The target is a bacterial Ig-like domain-containing protein from a Gemmatimonadota bacterium: MIRRIFPIILLAACAASGESDLDPGLSLTTEPAVAAAGQSVTLSLNNQTAWPVGYNLCTSLLERESGGNWEPVREDRICTMELRMLAPEADTQEQLELPTTLEPGTYRFSANVEDRGSIEQISSEPFEVR

The starting binder is an antibody Fv: VH: EVQLQESGPSLVKPSQTLSLTCSVTGDSITFDFWSWIRKFPGNKLEYMGYILLDGSTFYHPSLKSRISITRDTSKNQYYLQLNSVTTEDTATYYCASGYLTVWGAGTTVTVSS VL: DIVLTQSPATLSVTPGDSVSLSCRASQSIDKNLHWYQQKSHESPRLLIKYASILESGIPSRFSGSGSGTDFTLSINSVETEDFGMYFCQQSYGQLVTFGGGTKLEIK

Structure prediction before any mutation:
Amino acid sequence: MIRRIFPIILLAACAASGESDLDPGLSLTTEPAVAAAGQSVTLSLNNQTAWPVGYNLCTSLLERESGGNWEPVREDRICTMELRMLAPEADTQEQLELPTTLEPGTYRFSANVEDRGSIEQISSEPFEVR
Amino acid sequence: EVQLQESGPSLVKPSQTLSLTCSVTGDSITFDFWSWIRKFPGNKLEYMGYILLDGSTFYHPSLKSRISITRDTSKNQYYLQLNSVTTEDTATYYCASGYLTVWGAGTTVTVSS
Amino acid sequence: DIVLTQSPATLSVTPGDSVSLSCRASQSIDKNLHWYQQKSHESPRLLIKYASILESGIPSRFSGSGSGTDFTLSINSVETEDFGMYFCQQSYGQLVTFGGGTKLEIK
């Protein structure tokens, strides 16, 4: 089995200023830019590639910036193994509830997307939690 | 490329704990789902459960009282423990990643006195 | 639990024949049905995902169709390497389940 892995692209400074996507036509975004613990955030995946991609946004990993690194936040979210397919030029959204115990700080989501048999990791631009 | 390899005992006595290791090579253990599946004699497949990178787990309801799936990200490994085994736990055990897209080679475990 | 019923249990064919394998779900699972091949002494290999999407590296003689409760795996012109077990698998429900399998064997 041949599996292609795209490098993890850190979108912090570059993506926040409206720079182009570093992934080939895939983007992950969050709304709002400032949220509270326990608040629902909207996670959006956009597919501007020529082929369908597989996803499951429930399993997206919440990460906190700490000491120049991104550290996973434990969420204990229960997800099905449902594979969803996102067509070319389409987008999809999911509401994800932030943990009620979440500390203030800078956060992002990272999702794994299946692209033609390879898993690609894509991260959202950072957002703030107050 | 990602490769998975199961390891552990091929023979376990009834009432003991079955412990298996899945070793992942090629890439890190960062995928969404890291699963255990087993195949009984007679070609019946049973999904046993998963672990996610953040430590969240899901277990087959009939196994929930006896199963534990854990991981050690520093070793790029994850583990299955199945307590209080009986001969009905005789099966080939597989680890698998993602949406069950990459499977290990499987390891046959016989539960017998 | 979502039960997947595969039929027939065994299908005996000559290389070059075209065949269809059936998988029926006990409730609607939309298109969350996947097909695997397992040859003797090998691990399962994903063939078709999301009912009809051919996995990368799988020969185009394999195809899948269906949605809801009725699904079909088709093999156009069976080759000698195609003999073995075929399983369907659903991931719509909380618990992943597999069909009982269809054995494709040489006549």

The site centres on a long target loop, V73 to L83, in which charged residues surround the hydrophobic I78 and M81. The heavy chain also reaches helical T59 and strand residue N112, while the light chain covers E82, L83, M85 and E114. Binder residues carry H: or L: for the heavy or light chain, target residues have no prefix, and numbering runs sequentially along each chain, following no antibody scheme. Every structure and binding effect described here is computed, not measured. Each mutant is made from the best design so far, the incumbent, and compared with it.

L:E55→K, in CDR-L2, ranks far worse. The original glutamate lies near the target's E114, so on paper a lysine turns repulsion into attraction. Yet the model can no longer place the binder reliably. L:K49 already pairs with E114, and another positive charge may be unwelcome there, but that is conjecture. The starting design remains the incumbent.

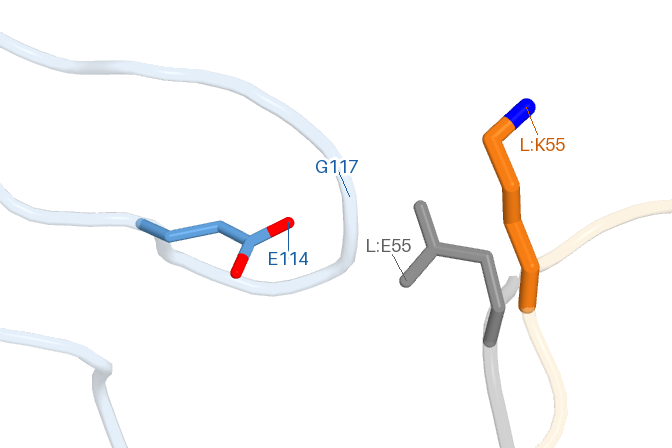
L:E55→K near E114 and G117, with the old side chain gray, the new one orange and target residues blue. These views use one predicted model apiece and draw its polar contacts as dashes; only those that persist from model to model count as bonds in the text.

With H:V102→P, in CDR-H3, predicted binding is far weaker. The valine has no lasting contact with the target, and the mutant yields no trustworthy complex, so contacts cannot explain the result. Proline restricts the backbone and removes an amide hydrogen, which could disturb the loop that presents H:Y99 and H:L100. Valine stays.

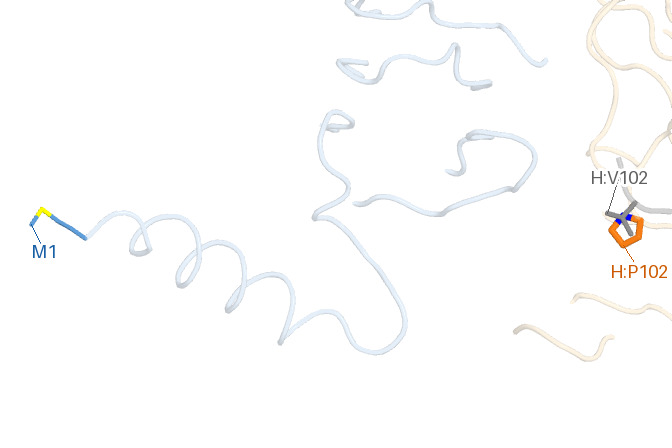
H:V102→P, shown with the target's M1.

H:Y99→M, also in CDR-H3, underperforms in silico by a wide margin. The tyrosine lies against N56, M81 and L83 and hydrogen-bonds to the backbone of N56. With methionine, the binder's position becomes uncertain. A flexible thioether probably cannot replace a broad, rigid ring with a polar tip, and the change is dropped.

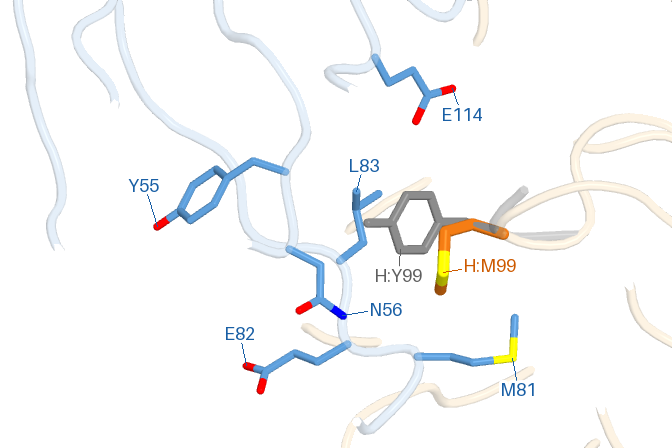
H:Y99→M laid onto the earlier design's pose, among Y55, N56, M81, E82, L83 and E114.

L:Q94→L, in CDR-L3, makes the modelled interaction stronger. Glutamine only grazes I78, C79 and T80, whereas leucine settles against I78. Elsewhere, H:D32 gains contact with I119. The likely lesson is that an exposed hydrophobic side chain on the target is better met by a hydrocarbon than by an amide. This mutant becomes the incumbent.

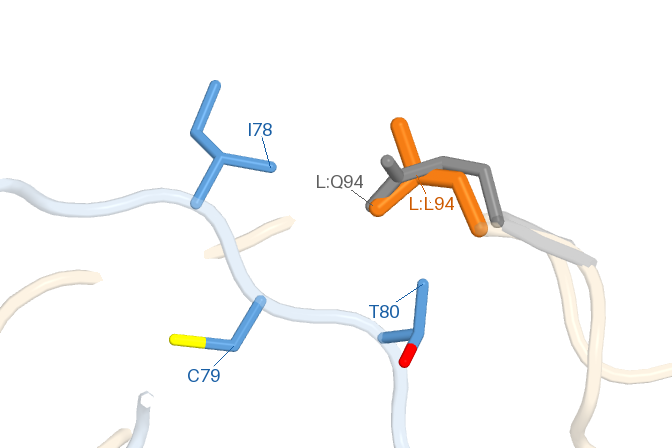
L:Q94→L beside I78, C79 and T80.

H:L52→Q, in CDR-H2, ranks better. Leucine hardly reaches R77 and C79, while glutamine hydrogen-bonds to the backbone of R77. This reverses the previous substitution, plausibly because the target offers polar main chain at this spot. The surroundings shift too: the H:T30 backbone bonds to N112, H:D32 bonds to T59, and H:F31 takes over I119 from H:D32, while H:L53 leaves L61 and H:S56 leaves R74. The change is carried forward with L:Q94→L.

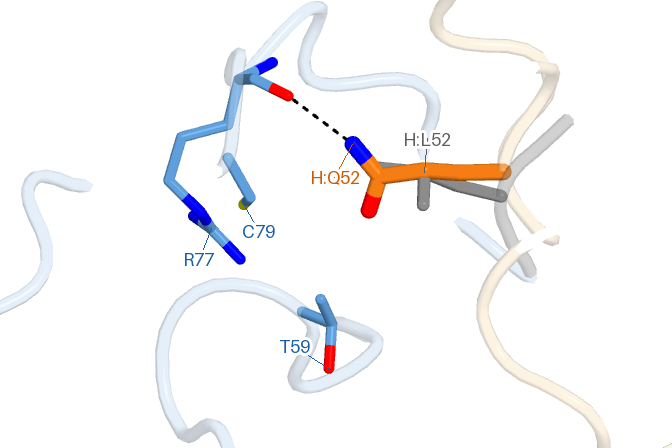
H:L52→Q with T59, R77 and C79.

L:Y92→K, in CDR-L3, leaves predicted binding about the same. The tyrosine skims T80 and E82, and the lysine rests against E82 in a salt bridge. Meanwhile H:F31 moves from I119 to L61, N112 and Q121, H:T30 loses its bond to N112, and H:D32 loses its packing against T59. These losses, or the cost of stripping water from the charges, may cancel the benefit of the bridge. The incumbent stands.

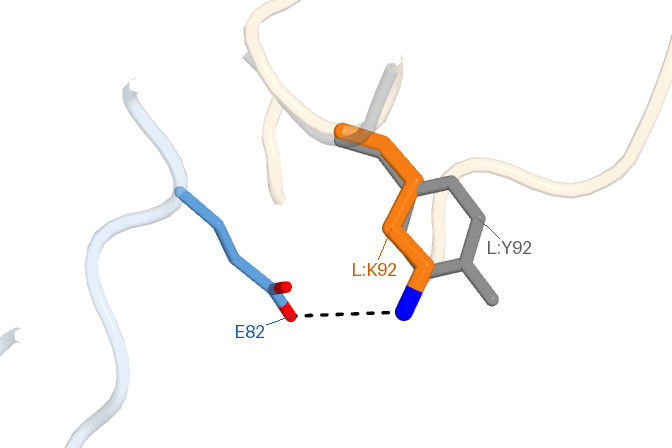
L:Y92→K next to E82.

After H:F31→V, in CDR-H1, the modelled interaction gets much weaker. Phenylalanine leans on I119; valine gives that up and bonds to N112 through its backbone. H:T30 loses its own bond to N112, and H:D32 lets go of T59. New contacts from H:L53 to L61 and from H:D54 to the D76 backbone apparently do not compensate. The large ring may help position the whole loop, and it is retained.

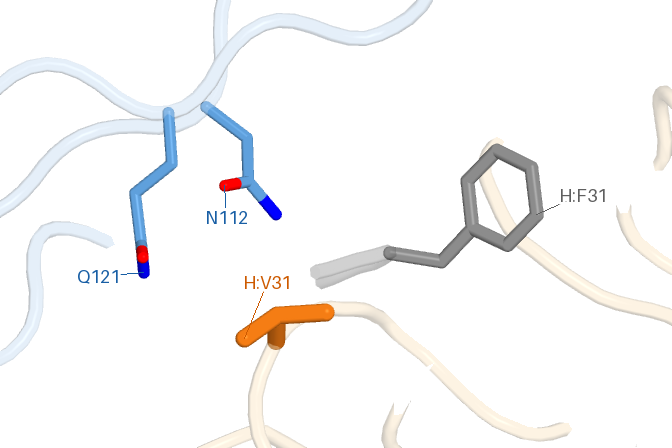
H:F31→V near N112 and Q121, with the old binder laid onto the new pose.

L:N32→R, in CDR-L1, is far less likely to bind, by the model. The asparagine sits against E82 and hydrogen-bonds both to it and to the backbone of L83. Arginine could in principle pair with E82, but the mutant has no dependable docked arrangement. A short amide presumably fits where a long, charged side chain does not, and asparagine stays.

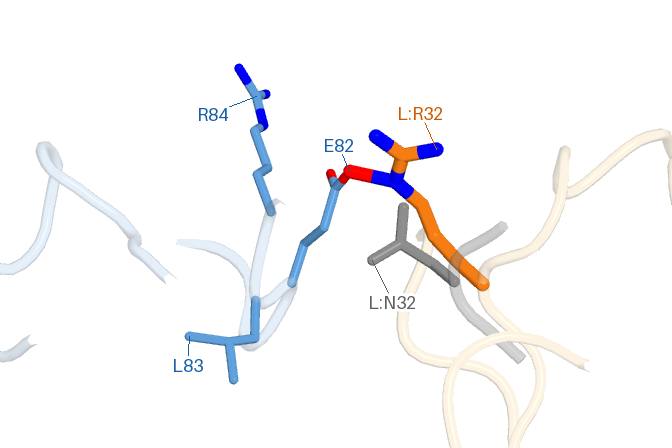
L:N32→R with E82, L83 and R84.

L:Y50→W, in CDR-L2, ranks about level with the incumbent. Tyrosine covers L83 and M85, and tryptophan covers both while extending to R84. Either aromatic ring seems adequate for this hydrophobic patch, with no evident reward for the extra surface. The change is not kept.

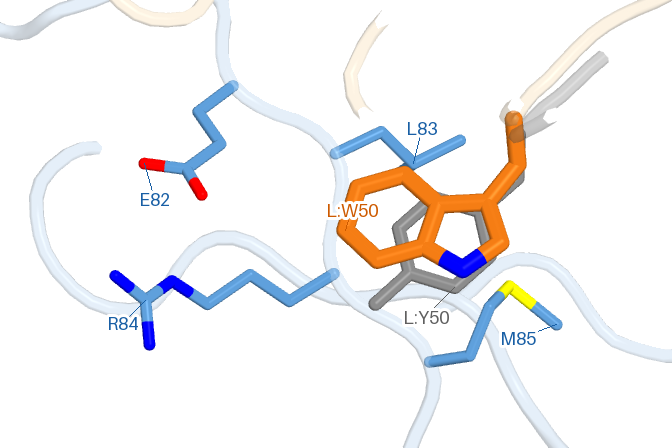
L:Y50→W alongside E82, L83, R84 and M85.

H:D32→P/H:D54→S, spanning CDR-H1 and CDR-H2, outperforms the incumbent in silico. Proline keeps the packing of H:D32 against T59 and N112 but gives up the hydrogen bonds to them. H:D54 touches R74 and bonds to the E75 backbone, with its charge close to that of E75. Serine holds E75 backbone to backbone without that repulsion, although both it and H:G55 lose contact with R74. Relief of repulsion and a stiffer CDR-H1 are both plausible reasons, but neither change is tested alone. Both pass into the new incumbent.

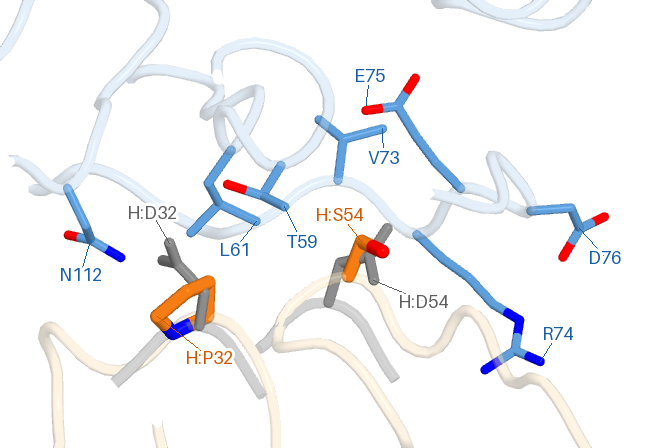
H:D32→P/H:D54→S with T59, L61, V73, R74, E75, D76 and N112.

Predicted binding is weaker with H:S56→D, in CDR-H2. The serine nestles against D76 and hydrogen-bonds along the backbone of E75, D76 and R77. Aspartate keeps the D76 and R77 bonds and adds a salt bridge to R74, but brings its charge close to D76. Both it and H:S54 lose their backbone bonds to E75, and H:T30 trades its N112 bond for contact with I119. A small neutral residue seems better suited to this acidic stretch, and serine remains.

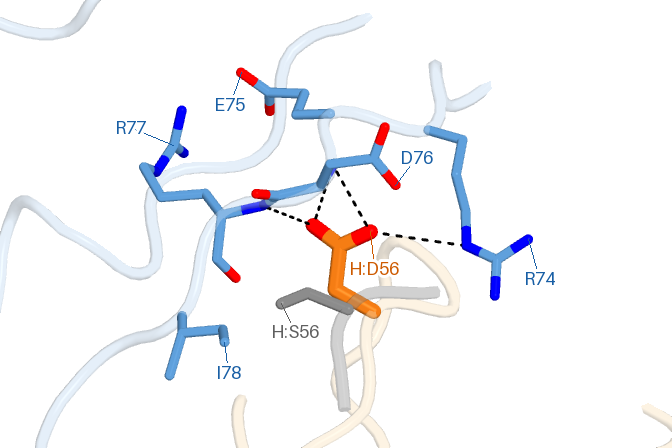
H:S56→D along the target loop from R74 to I78.

L:D30→E, in CDR-L1, makes no appreciable difference to the modelled interaction. Aspartate sits near the negative charge of E82, and so does glutamate. Lengthening the side chain leaves that mismatch in place, which probably accounts for the flat result. The incumbent is unchanged.

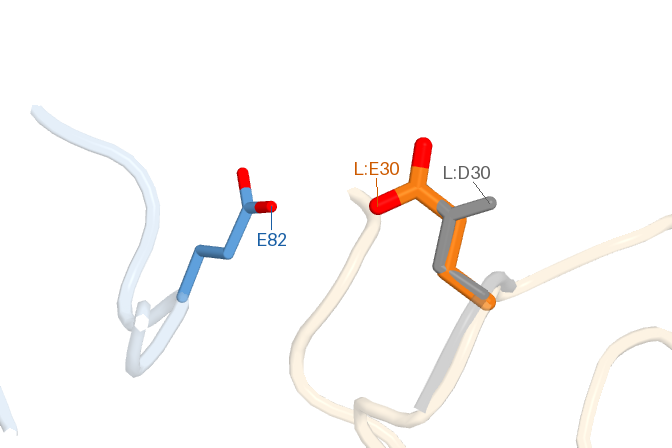
L:D30→E near E82.

L:S91→D, in CDR-L3, performs about as well as the incumbent in silico. Serine touches M81, bonds to its backbone and pairs main chain to main chain with E82. Aspartate preserves the M81 packing and the E82 pairing, adds packing against E82, and bonds to the backbone of L83 instead of M81. Nearby, H:Y99 gains contacts with N56 and E82, and L:K49 with L83, but L:N32 loses its hydrogen bond to E82. The exchange appears even, and serine is kept.

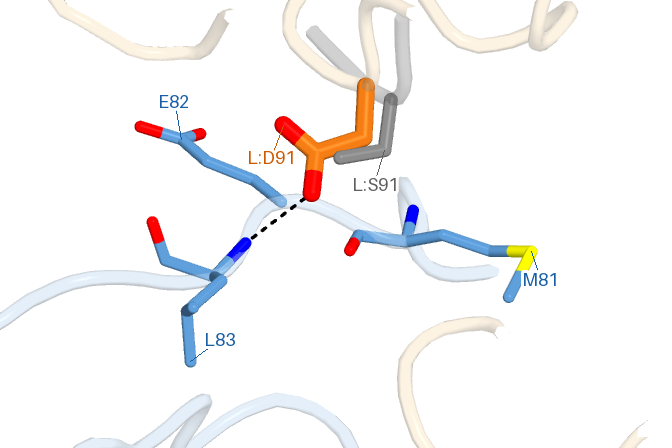
L:S91→D with M81, E82 and L83.

For H:T30→K, in CDR-H1, the ranking is essentially unchanged. The backbone bond to N112 survives, and lysine adds contact with I119 and a salt bridge to E120. Such bridges often contribute little when exposed to water, which may be the case here. The change is not adopted.

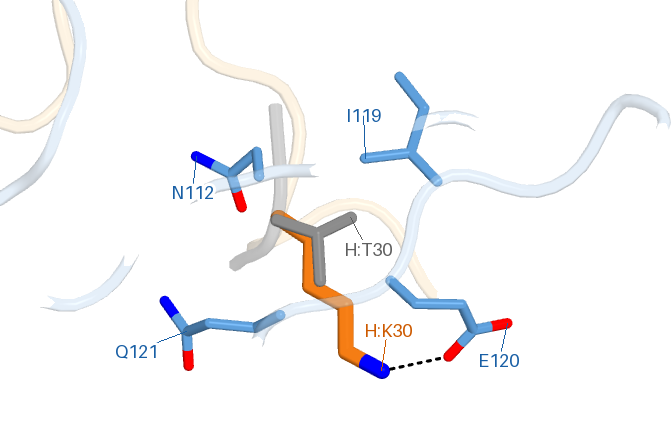
H:T30→K beside N112, I119, E120 and Q121.

H:S56→R/H:Y99→S, in CDR-H2 and CDR-H3, ranks far worse. Arginine lies against D76 and I78 and keeps the bond to the D76 backbone, but not those to E75 and R77. Serine at H:99 merely brushes M81, where tyrosine spans N56, M81 and L83. In addition, H:Q52 loses R77 and H:F58 loses I78. The result agrees with the earlier single changes at both positions, though the damage cannot be apportioned between them. Neither change is kept.

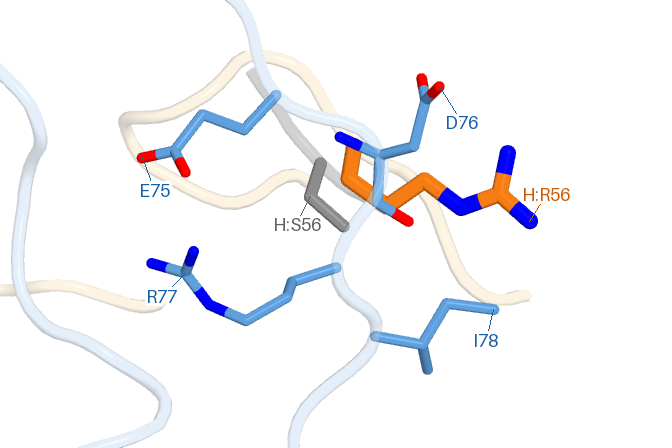
The H:S56→R change with E75, D76, R77 and I78.

The best design overall is H:D32→P/H:L52→Q/H:D54→S/L:Q94→L, which ranks far better than the start and has a confidently predicted interface.

Its sequence is: VH: EVQLQESGPSLVKPSQTLSLTCSVTGDSITFPFWSWIRKFPGNKLEYMGYIQLSGSTFYHPSLKSRISITRDTSKNQYYLQLNSVTTEDTATYYCASGYLTVWGAGTTVTVSS VL: DIVLTQSPATLSVTPGDSVSLSCRASQSIDKNLHWYQQKSHESPRLLIKYASILESGIPSRFSGSGSGTDFTLSINSVETEDFGMYFCQQSYGLLVTFGGGTKLEIK

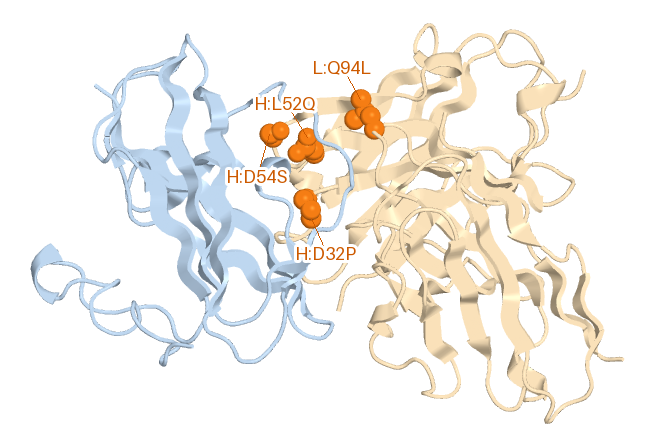
The whole final complex, with the target pale blue, the binder pale orange and side chains that differ from the start as orange spheres.

The predictions favor a binder that surrounds M81 with aromatic and aliphatic side chains, here H:F33, H:Y47, H:Y50, H:Y99, H:L100 and L:V96. Of these, only H:Y99 is varied, and both mutants lacking it fare much worse. Around that core, they favor phenylalanine at H:31 against I119, leucine at L:94 against I78, and either tyrosine or tryptophan at L:50 over L83 and M85.

Along the target loop's backbone, the model prefers neutral hydrogen-bonding residues: glutamine at H:52, serine at H:56 and asparagine at L:32. Serine at H:54 and proline at H:32 are supported as a pair. New salt bridges to E82, E120 or R74 bring no predicted gain, so a nearby opposite charge is a poor guide on its own. The changes to avoid are lysine at L:55, arginine at L:32, a charge at H:56, proline at H:102, and loss of the rings at H:31 and H:99.